# Recognizing a Class E Sortase with a Helical Minibinder

The site on this class E sortase, from an Acidimicrobiia bacterium, posed a mixed chemical problem. Nonpolar side chains such as Trp56, Leu116, Leu119 and Phe133 lay among loops whose backbone offered hydrogen bonds, so a binder had to cover greasy surface without stranding polar groups. All structures and binding effects described here were computational predictions, not experimental measurements.

Target sequence: MPDVVELPEPAPTPADPEAPEPVVELGSIAIPAIGIERTLFEGIRIPTYDLGPGHWPGTAMPGRIGNMVIGGHRTSRNADFYALDQLRPGDEMLVTDAKGRTFRYVVERSEITDPLAALRIVNQTPDKTATLFACHPPGEITQRIVVHLALMP

Starting binder sequence: SREELRRQIAEEIRERRRSAREKLSKKEREVFNRNVDELFERYESRPDAGSEAAMREFIEKLRRLHLLFSRI

The predicted pose of the binder on its target:
Amino acid sequence: MPDVVELPEPAPTPADPEAPEPVVELGSIAIPAIGIERTLFEGIRIPTYDLGPGHWPGTAMPGRIGNMVIGGHRTSRNADFYALDQLRPGDEMLVTDAKGRTFRYVVERSEITDPLAALRIVNQTPDKTATLFACHPPGEITQRIVVHLALMP
Amino acid sequence: SREELRRQIAEEIRERRRSAREKLSKKEREVFNRNVDELFERYESRPDAGSEAAMREFIEKLRRLHLLFSRI
């Protein structure tokens, strides 16, 4: 058996997703196929999403083992993830951390799912993956679009 | 304690449903409430239902469900 790899653990979900939280910049996120270039923040509360895409605290950091989970507004405010449904397998996401290191993730698949089924988006894996999510369809909240990516060398 | 967690579960469900009444349309609220009911049924069907671990997990999942029903 290979050595056991300790997986990251998502931080507990806040009781009030609209309550303020500290503004913490992690780096930047770019998705050329849909024209995204944004500051990446730490946090999953609405005020954070109002500033830009937010990394789910406790999920994998860029380039690390686990599943890096990032959300963004579909239609509100800057609508950073408006075009998330246009991503196709092979499209790339570039995440640059605070030290200037850039990590390349490639889209593997997308799915449209109900929020109850989407509870699993924060599940961590022993691989190096990422998951993006937003509301679906645009202007509605009853479903989620979820994009699954894998880190590329 | 388990008794405190049982009370907290009831409060969490009430609070999430109250928020849904205030912020969601009737159709959206009905979908949310059905998802809450199904989540609770899954919790109740666990062999360890009523344990502190199962109750904390339910609360976390309920909060996550609420977040995932937010306008993102």

The 72-residue binder met the site with its third helix and C-terminal tail, flanked by its first and second helices. Each candidate was built on the best design so far, called the reference, and compared with it. Below, edited residues belong to the binder, and the partners they touched belong to the target.

## Leu24 to Val and Arg64 to Asn

Leu24, in a loop, grazed Ile141. Arg64, on the third helix, lay against Trp56, Leu119 and Val122 and hydrogen-bonded to the Leu119 backbone. With Val and Asn in their places, the modelled complex seemed far more loosely bound, and the start remained the reference. No reliable binding arrangement emerged. Asn may have been too short to serve as Arg had, although the paired edit left the cause uncertain.

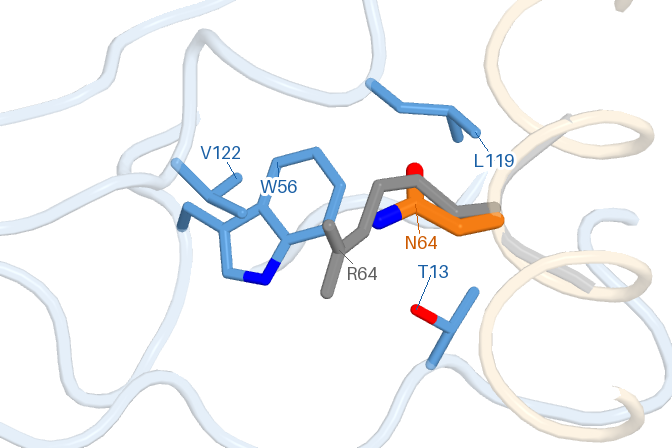
Arg64 to Asn near Thr13, Trp56, Leu119 and Val122, with the old side chain gray, the new one orange and target residues blue. Each close-up shows one of several predicted models, with close polar atoms joined by dashes; the text goes by what most predictions agree on, which may be fewer bonds.

## Arg64 to His and Leu67 to Asn

This candidate changed Arg64 together with Leu67, which rested on Pro17, Ile44 and Trp56 a helical turn away. Incorporating His and Asn was predicted to reduce affinity, and neither was kept. His64 preserved the packing but lost the backbone hydrogen bond, while Asn67 left Ile44 and Trp56. The binder's Leu68 also slipped off Leu119 and Phe133. A polar amide probably suited this nonpolar patch poorly.

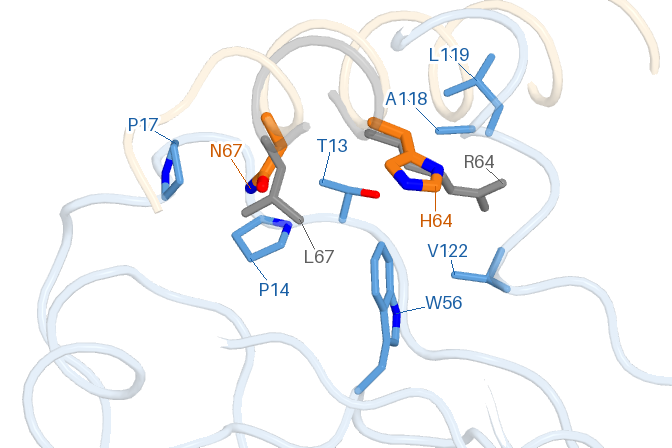
Arg64 to His and Leu67 to Asn near target Thr13, Pro17, Trp56 and Leu119.

## Arg64 to Ser and Leu67 to Gln

The same pair, both in contact with Trp56, became Ser and Gln. These edits severely compromised predicted affinity and were discarded. The binder could not be placed with confidence, plausibly because a tiny side chain and a polar one offered little cover for the indole ring.

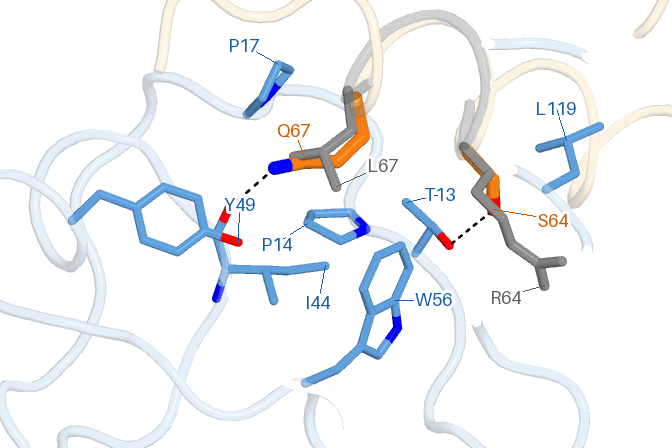
Arg64 to Ser and Leu67 to Gln near target Pro17, Ile44, Trp56 and Leu119.

## Lys61 to Trp and Arg64 to Ile

Lys61 and Arg64 both leaned on Leu119, and both were given hydrophobic replacements. Predicted affinity worsened, leaving the reference unchanged. Trp61 reached Val122 as well as Leu119, but Ile64 lost Val122 and could not hydrogen-bond through its side chain. Added hydrophobicity apparently did not replace arginine's combination of a long stem and a polar tip.

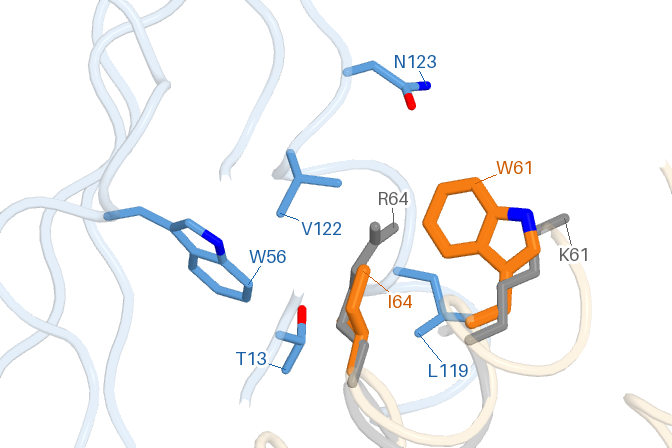
Lys61 to Trp and Arg64 to Ile near target Trp56, Leu119 and Val122.

## Leu39 to Ile and Leu68 to Val

Leu39, on the second helix, touched Leu116. Leu68, on the third, nestled against Ala118, Leu119 and Phe133, with its backbone hydrogen-bonded to Arg144. The Ile and Val candidate was classed as strongly affinity-reducing in the predictions and was dropped. It gave no trustworthy docked structure. Both replacements branch at the beta carbon, which may have strained the helices, and Val also has less reach.

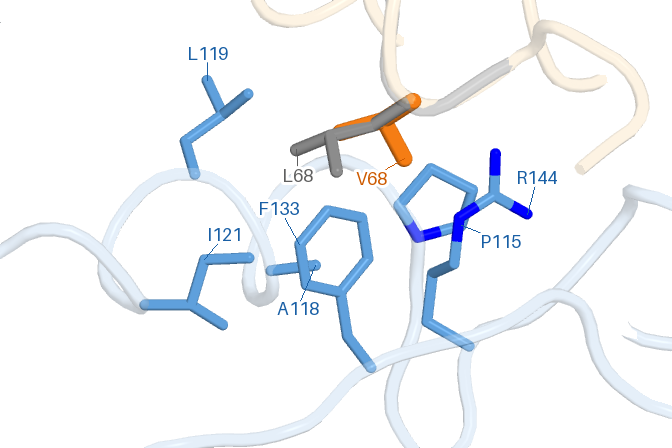
Leu68 to Val near target Ala118, Leu119, Phe133 and Arg144.

## Leu24 to Lys and Glu38 to Gln

Leu24 only brushed Ile141, while Glu38, on the second helix, rested on Leu116. Following the edits to Lys and Gln, predicted binding was enhanced, and this candidate became the reference. Lys24 settled against Ile141 and Gln38 retained Leu116. In the tail, the binder's Arg71 gained a hydrogen bond to the Gly139 backbone, while its Ile72 lost one to Cys135. Closer packing or the more positive charge may have helped, but neither edit was tested alone.

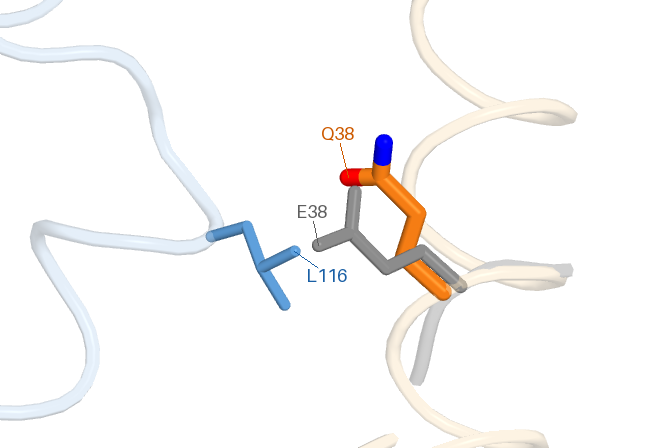
Glu38 to Gln beside target Leu116.

## Lys23 to Arg and Leu65 to Met

Lys23, on the first helix, formed a salt bridge with Glu18, and Leu65, on the third, touched Pro115 and Leu116. With Arg and Met, the modelled complex seemed much more loosely bound, so the reference stood. Arg23 lay against Ile141 instead of pairing with Glu18. Met65 kept its partners, but the binder's Leu68 lost Leu119. New contacts around Thr142 apparently did not repay these losses.

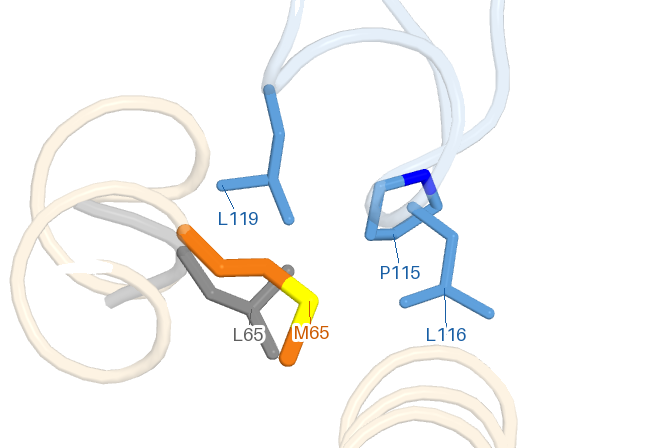
Leu65 to Met near target Pro115, Leu116 and Leu119.

## Val31 to Lys and Arg42 to His

On the second helix, Val31 scarcely reached Thr142, and Arg42 lay against Leu116. Incorporating Lys and His was predicted to boost affinity, and both were carried into a new reference. Lys31 packed against Thr142 and hydrogen-bonded to its backbone, whereas His42 had no persistent partner. The longer, amine-tipped side chain at 31 offered the likelier explanation, though it was not isolated.

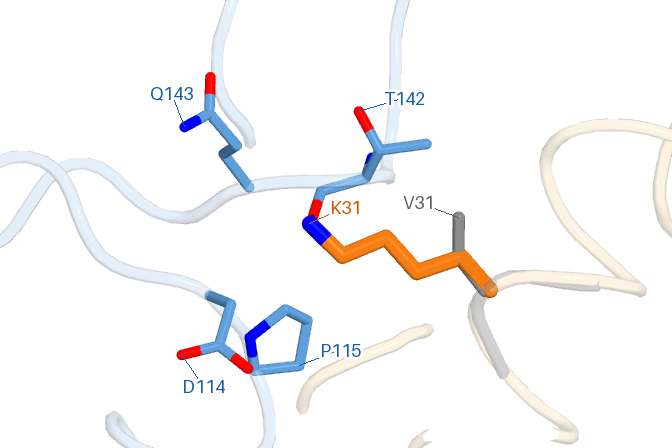
Val31 to Lys near target Asp114, Thr142 and Gln143.

## Asn35 to Gln and His42 to Ala

Asn35, on the second helix, touched Leu116 and hydrogen-bonded to its backbone, while His42 had no lasting contact. The edits to Gln and Ala left predicted affinity about the same and were not adopted. Gln35 reproduced both interactions, and Ala42 stayed unengaged, suggesting that either amide fitted and that position 42 contributed little.

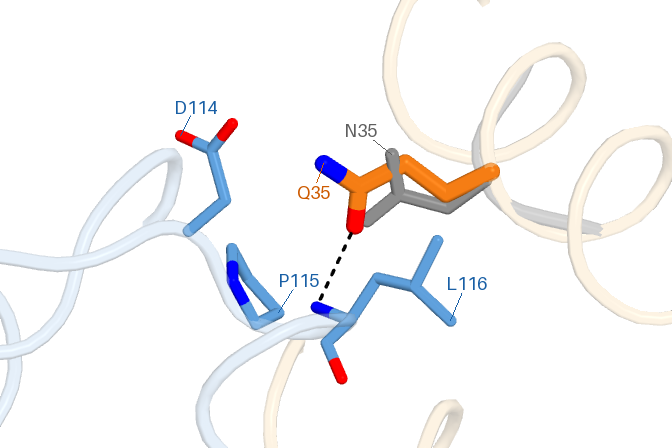
Asn35 to Gln near target Asp114, Pro115 and Leu116.

## Asn35 to Leu and Gln38 to Glu

Asn35 and Gln38, both on Leu116, became Leu and the original Glu. Predicted affinity was roughly maintained, and the reference stayed. Leu35 gave up the hydrogen bond but covered Pro115 as well as Leu116, perhaps an even trade. Glu38 still touched Leu116, hinting that charge mattered little there.

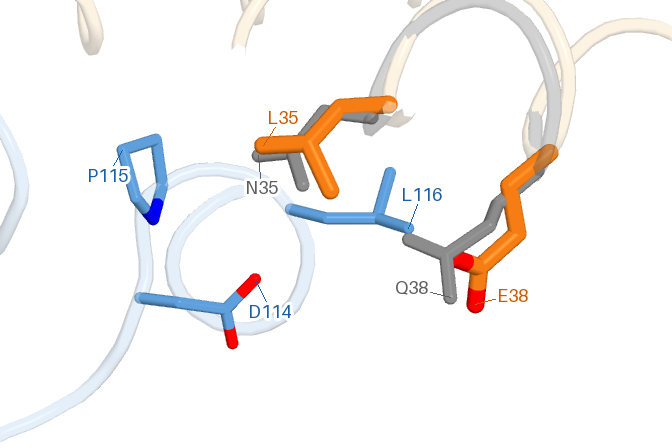
Asn35 to Leu and Gln38 to Glu near target Pro115 and Leu116.

## Glu28 to Asp and Leu39 to Ile

Glu28 touched Ile141 and Leu39 touched Leu116, both from the second helix. The Asp and Ile candidate was predicted to be strongly affinity-reducing and was set aside. Asp28 kept its partner, but Ile39 only skimmed Leu116 and Leu119. The binder's Lys31 and Phe69 lost packing on Thr142, and its Asn35 lost the Leu116 hydrogen bond. Both replacements favor helices less, so this helix may have become less well seated.

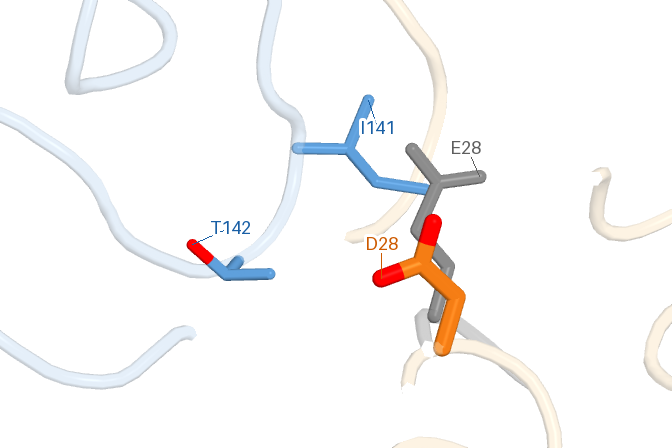
Glu28 to Asp near target Ile141 and Thr142.

## Leu67 to Val and Phe69 to Val

In the reference, Leu67 touched Thr13, Ile44 and Trp56, while its third-helix neighbor Phe69 spanned Pro115, Ile141 and Thr142. Following the edits to Val, predicted binding was reduced, and neither was retained. Val67 lost Thr13, and Val69 reached only Pro115. Hydrogen bonds from the binder's Lys31, Asn35 and Arg64 also disappeared. Nonpolar character without sufficient size seemed inadequate.

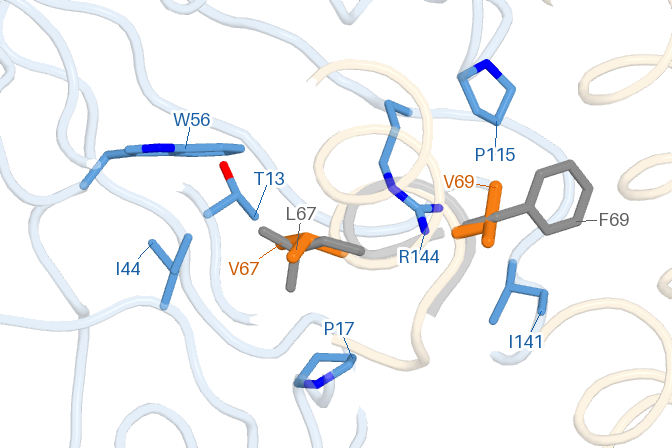
Leu67 to Val and Phe69 to Val near target Ile44, Trp56, Pro115 and Ile141.

## Arg16 to Tyr and Asn35 to Gln

Arg16, on the first helix, packed against Ala15 and hydrogen-bonded to its backbone, as Asn35 did with Leu116. With Tyr and Gln, the modelled complex seemed more tightly bound, and this became the reference. Both new residues preserved those interactions, and the binder's Leu68 gained Pro115. Gln35 had made little difference alongside Ala42, which pointed tentatively to Tyr16, but the contacts did not clearly explain the gain.

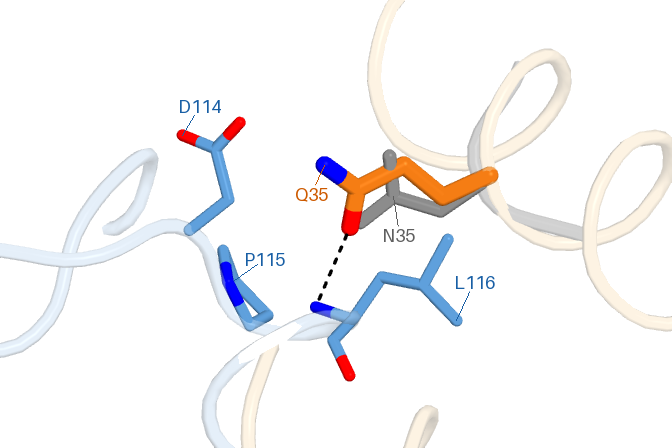
Asn35 to Gln beside target Asp114, Pro115 and Leu116.

## Lys31 to Leu and Ile72 to Tyr

Lys31 now formed a salt bridge with Asp114 besides engaging Thr142. The terminal Ile72 touched Tyr49 and Gly72 and paired its backbone with that of Arg74. Incorporating Leu and Tyr was predicted to reduce affinity, so both were dropped. Tyr72 spread farther, reaching Ile46, Phe133 and Arg144 among others, but Leu31 kept only its Thr142 packing. The lost salt bridge and hydrogen bond may have outweighed the broader contact.

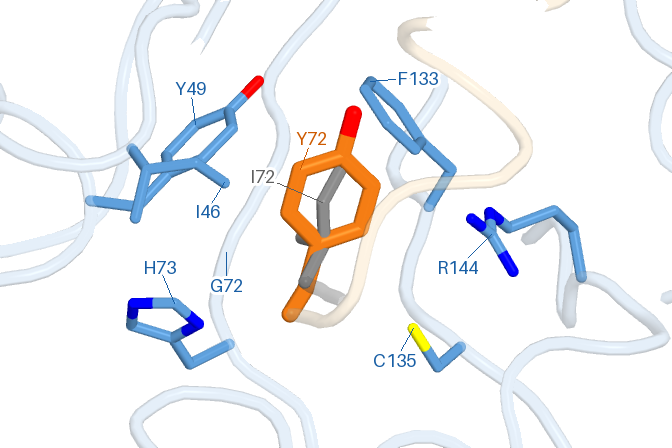
Ile72 to Tyr near target Ile46, Tyr49, Phe133 and Arg144.

## Leu65 to Tyr and Arg71 to His

Leu65 lay on Pro115 and Leu116, while Arg71 touched Ile141 and hydrogen-bonded to the Gly139 backbone. The edits to Tyr and His severely compromised predicted affinity and were not kept. Both rings retained the packing, but His71 lost the hydrogen bond. The binder's Lys61 left Leu119 and its Leu68 left Pro115, suggesting that Tyr65 had disturbed its neighbors.

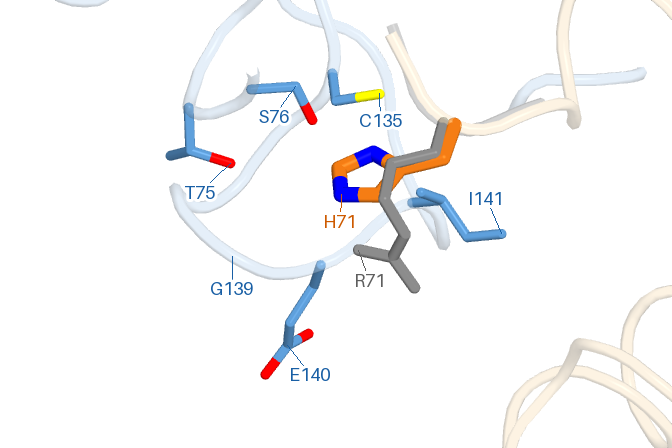
Arg71 to His near target Gly139, Glu140 and Ile141.

## Glu60 to Met and Leu68 to Pro

Glu60, on the third helix, touched Pro12 and Thr13 and hydrogen-bonded to the latter's side chain and backbone. Leu68 sat among Pro115, Ala118, Leu119 and Phe133. With Met and Pro, predicted affinity worsened sharply, and the reference held. No dependable complex was obtained. Met lacks the carboxylate that engaged Thr13, and Pro, with no backbone NH, probably distorted the helix.

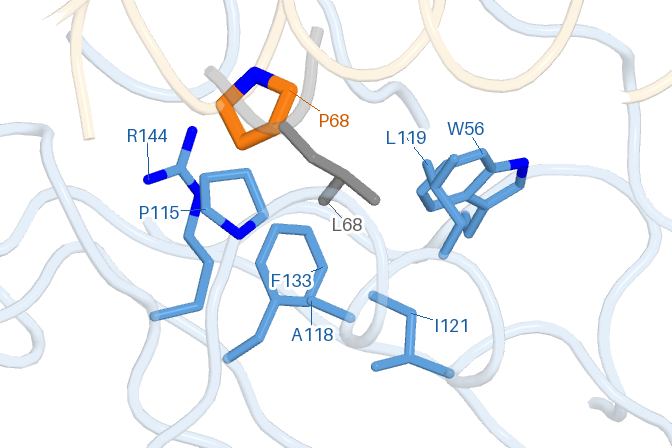
Leu68 to Pro near target Pro115, Ala118, Leu119 and Phe133.

## Arg63 to Lys and His66 to Met

From the third helix, Arg63 touched Thr13 and Ala15, and His66 touched Pro17. The Lys and Met candidate was classed as strongly affinity-reducing in the predictions and was rejected. Lys63 kept its partners, but Met66 found no stable one, and the binder's Tyr16 lost its hydrogen bond to Ala15. A flat ring against Pro17 may have helped to steady this stretch of the target.

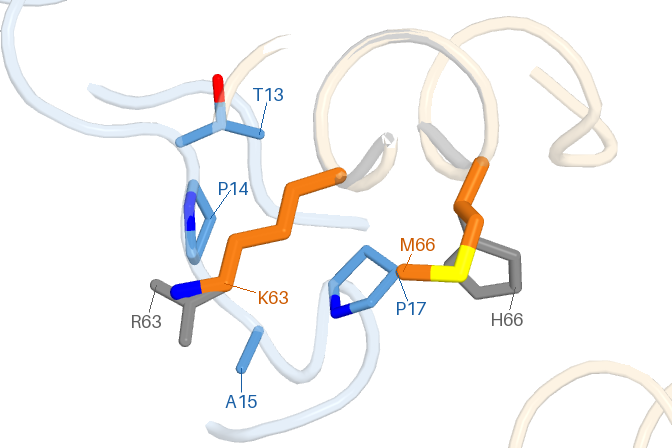
Arg63 to Lys and His66 to Met near target Thr13, Ala15 and Pro17.

## Phe69 to Asn and Ile72 to Val

Phe69 bridged Pro115, Ile141 and Thr142, and Ile72 rested on Tyr49 and Gly72. Following the edits to Asn and Val, predicted binding was reduced, and the reference was retained. Val72 kept its contacts and added a backbone hydrogen bond to Cys135. Asn69, like Val69 earlier, reached only Pro115, and the binder's Lys31 lost its salt bridge. Removing the aromatic bridge was the likelier cause.

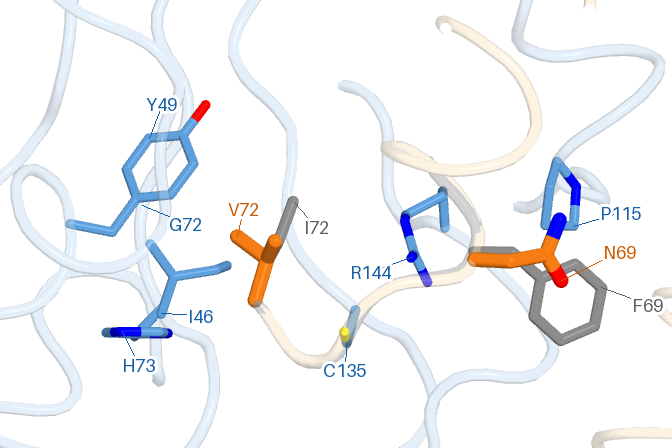
Phe69 to Asn and Ile72 to Val near target Tyr49, Gly72, Pro115 and Cys135.

## The resulting design and the site's preferences

The best design combined Arg16 to Tyr, Leu24 to Lys, Val31 to Lys, Asn35 to Gln, Glu38 to Gln and Arg42 to His. It was predicted to bind far better than the start, with a confidently modelled interface.

Final binder sequence: SREELRRQIAEEIREYRRSAREKKSKKEREKFNRQVDQLFEHYESRPDAGSEAAMREFIEKLRRLHLLFSRI

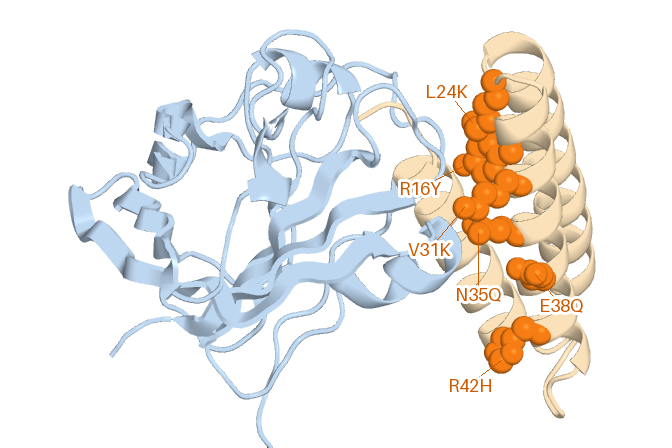
The whole final complex, with the target pale blue, the binder pale orange and side chains differing from the start as orange spheres.

The predictions favored keeping the binder's third helix and tail intact: Arg64 for packing and a bond to the Leu119 backbone, Leu67 against Trp56, Leu68 against Phe133, and Phe69 between Pro115 and Ile141. They also favored retaining the binder's Leu39, Leu65 and His66, along with the polar links from its Lys23, Glu60 and Arg71.

Predicted gains came from the flanks, in candidates with Lys24 against Ile141, Lys31 reaching Thr142 and eventually Asp114, and Tyr16 against Ala15. Binder positions 35, 38 and 42 seemed tolerant. Because edits came in pairs, these assignments remained inferences. Overall, the predictions argued against shortening the central side chains, making the nonpolar ones polar, putting proline or beta-branched residues in place of helical leucines, and trading Lys31's or Arg64's polar tip for hydrophobic surface.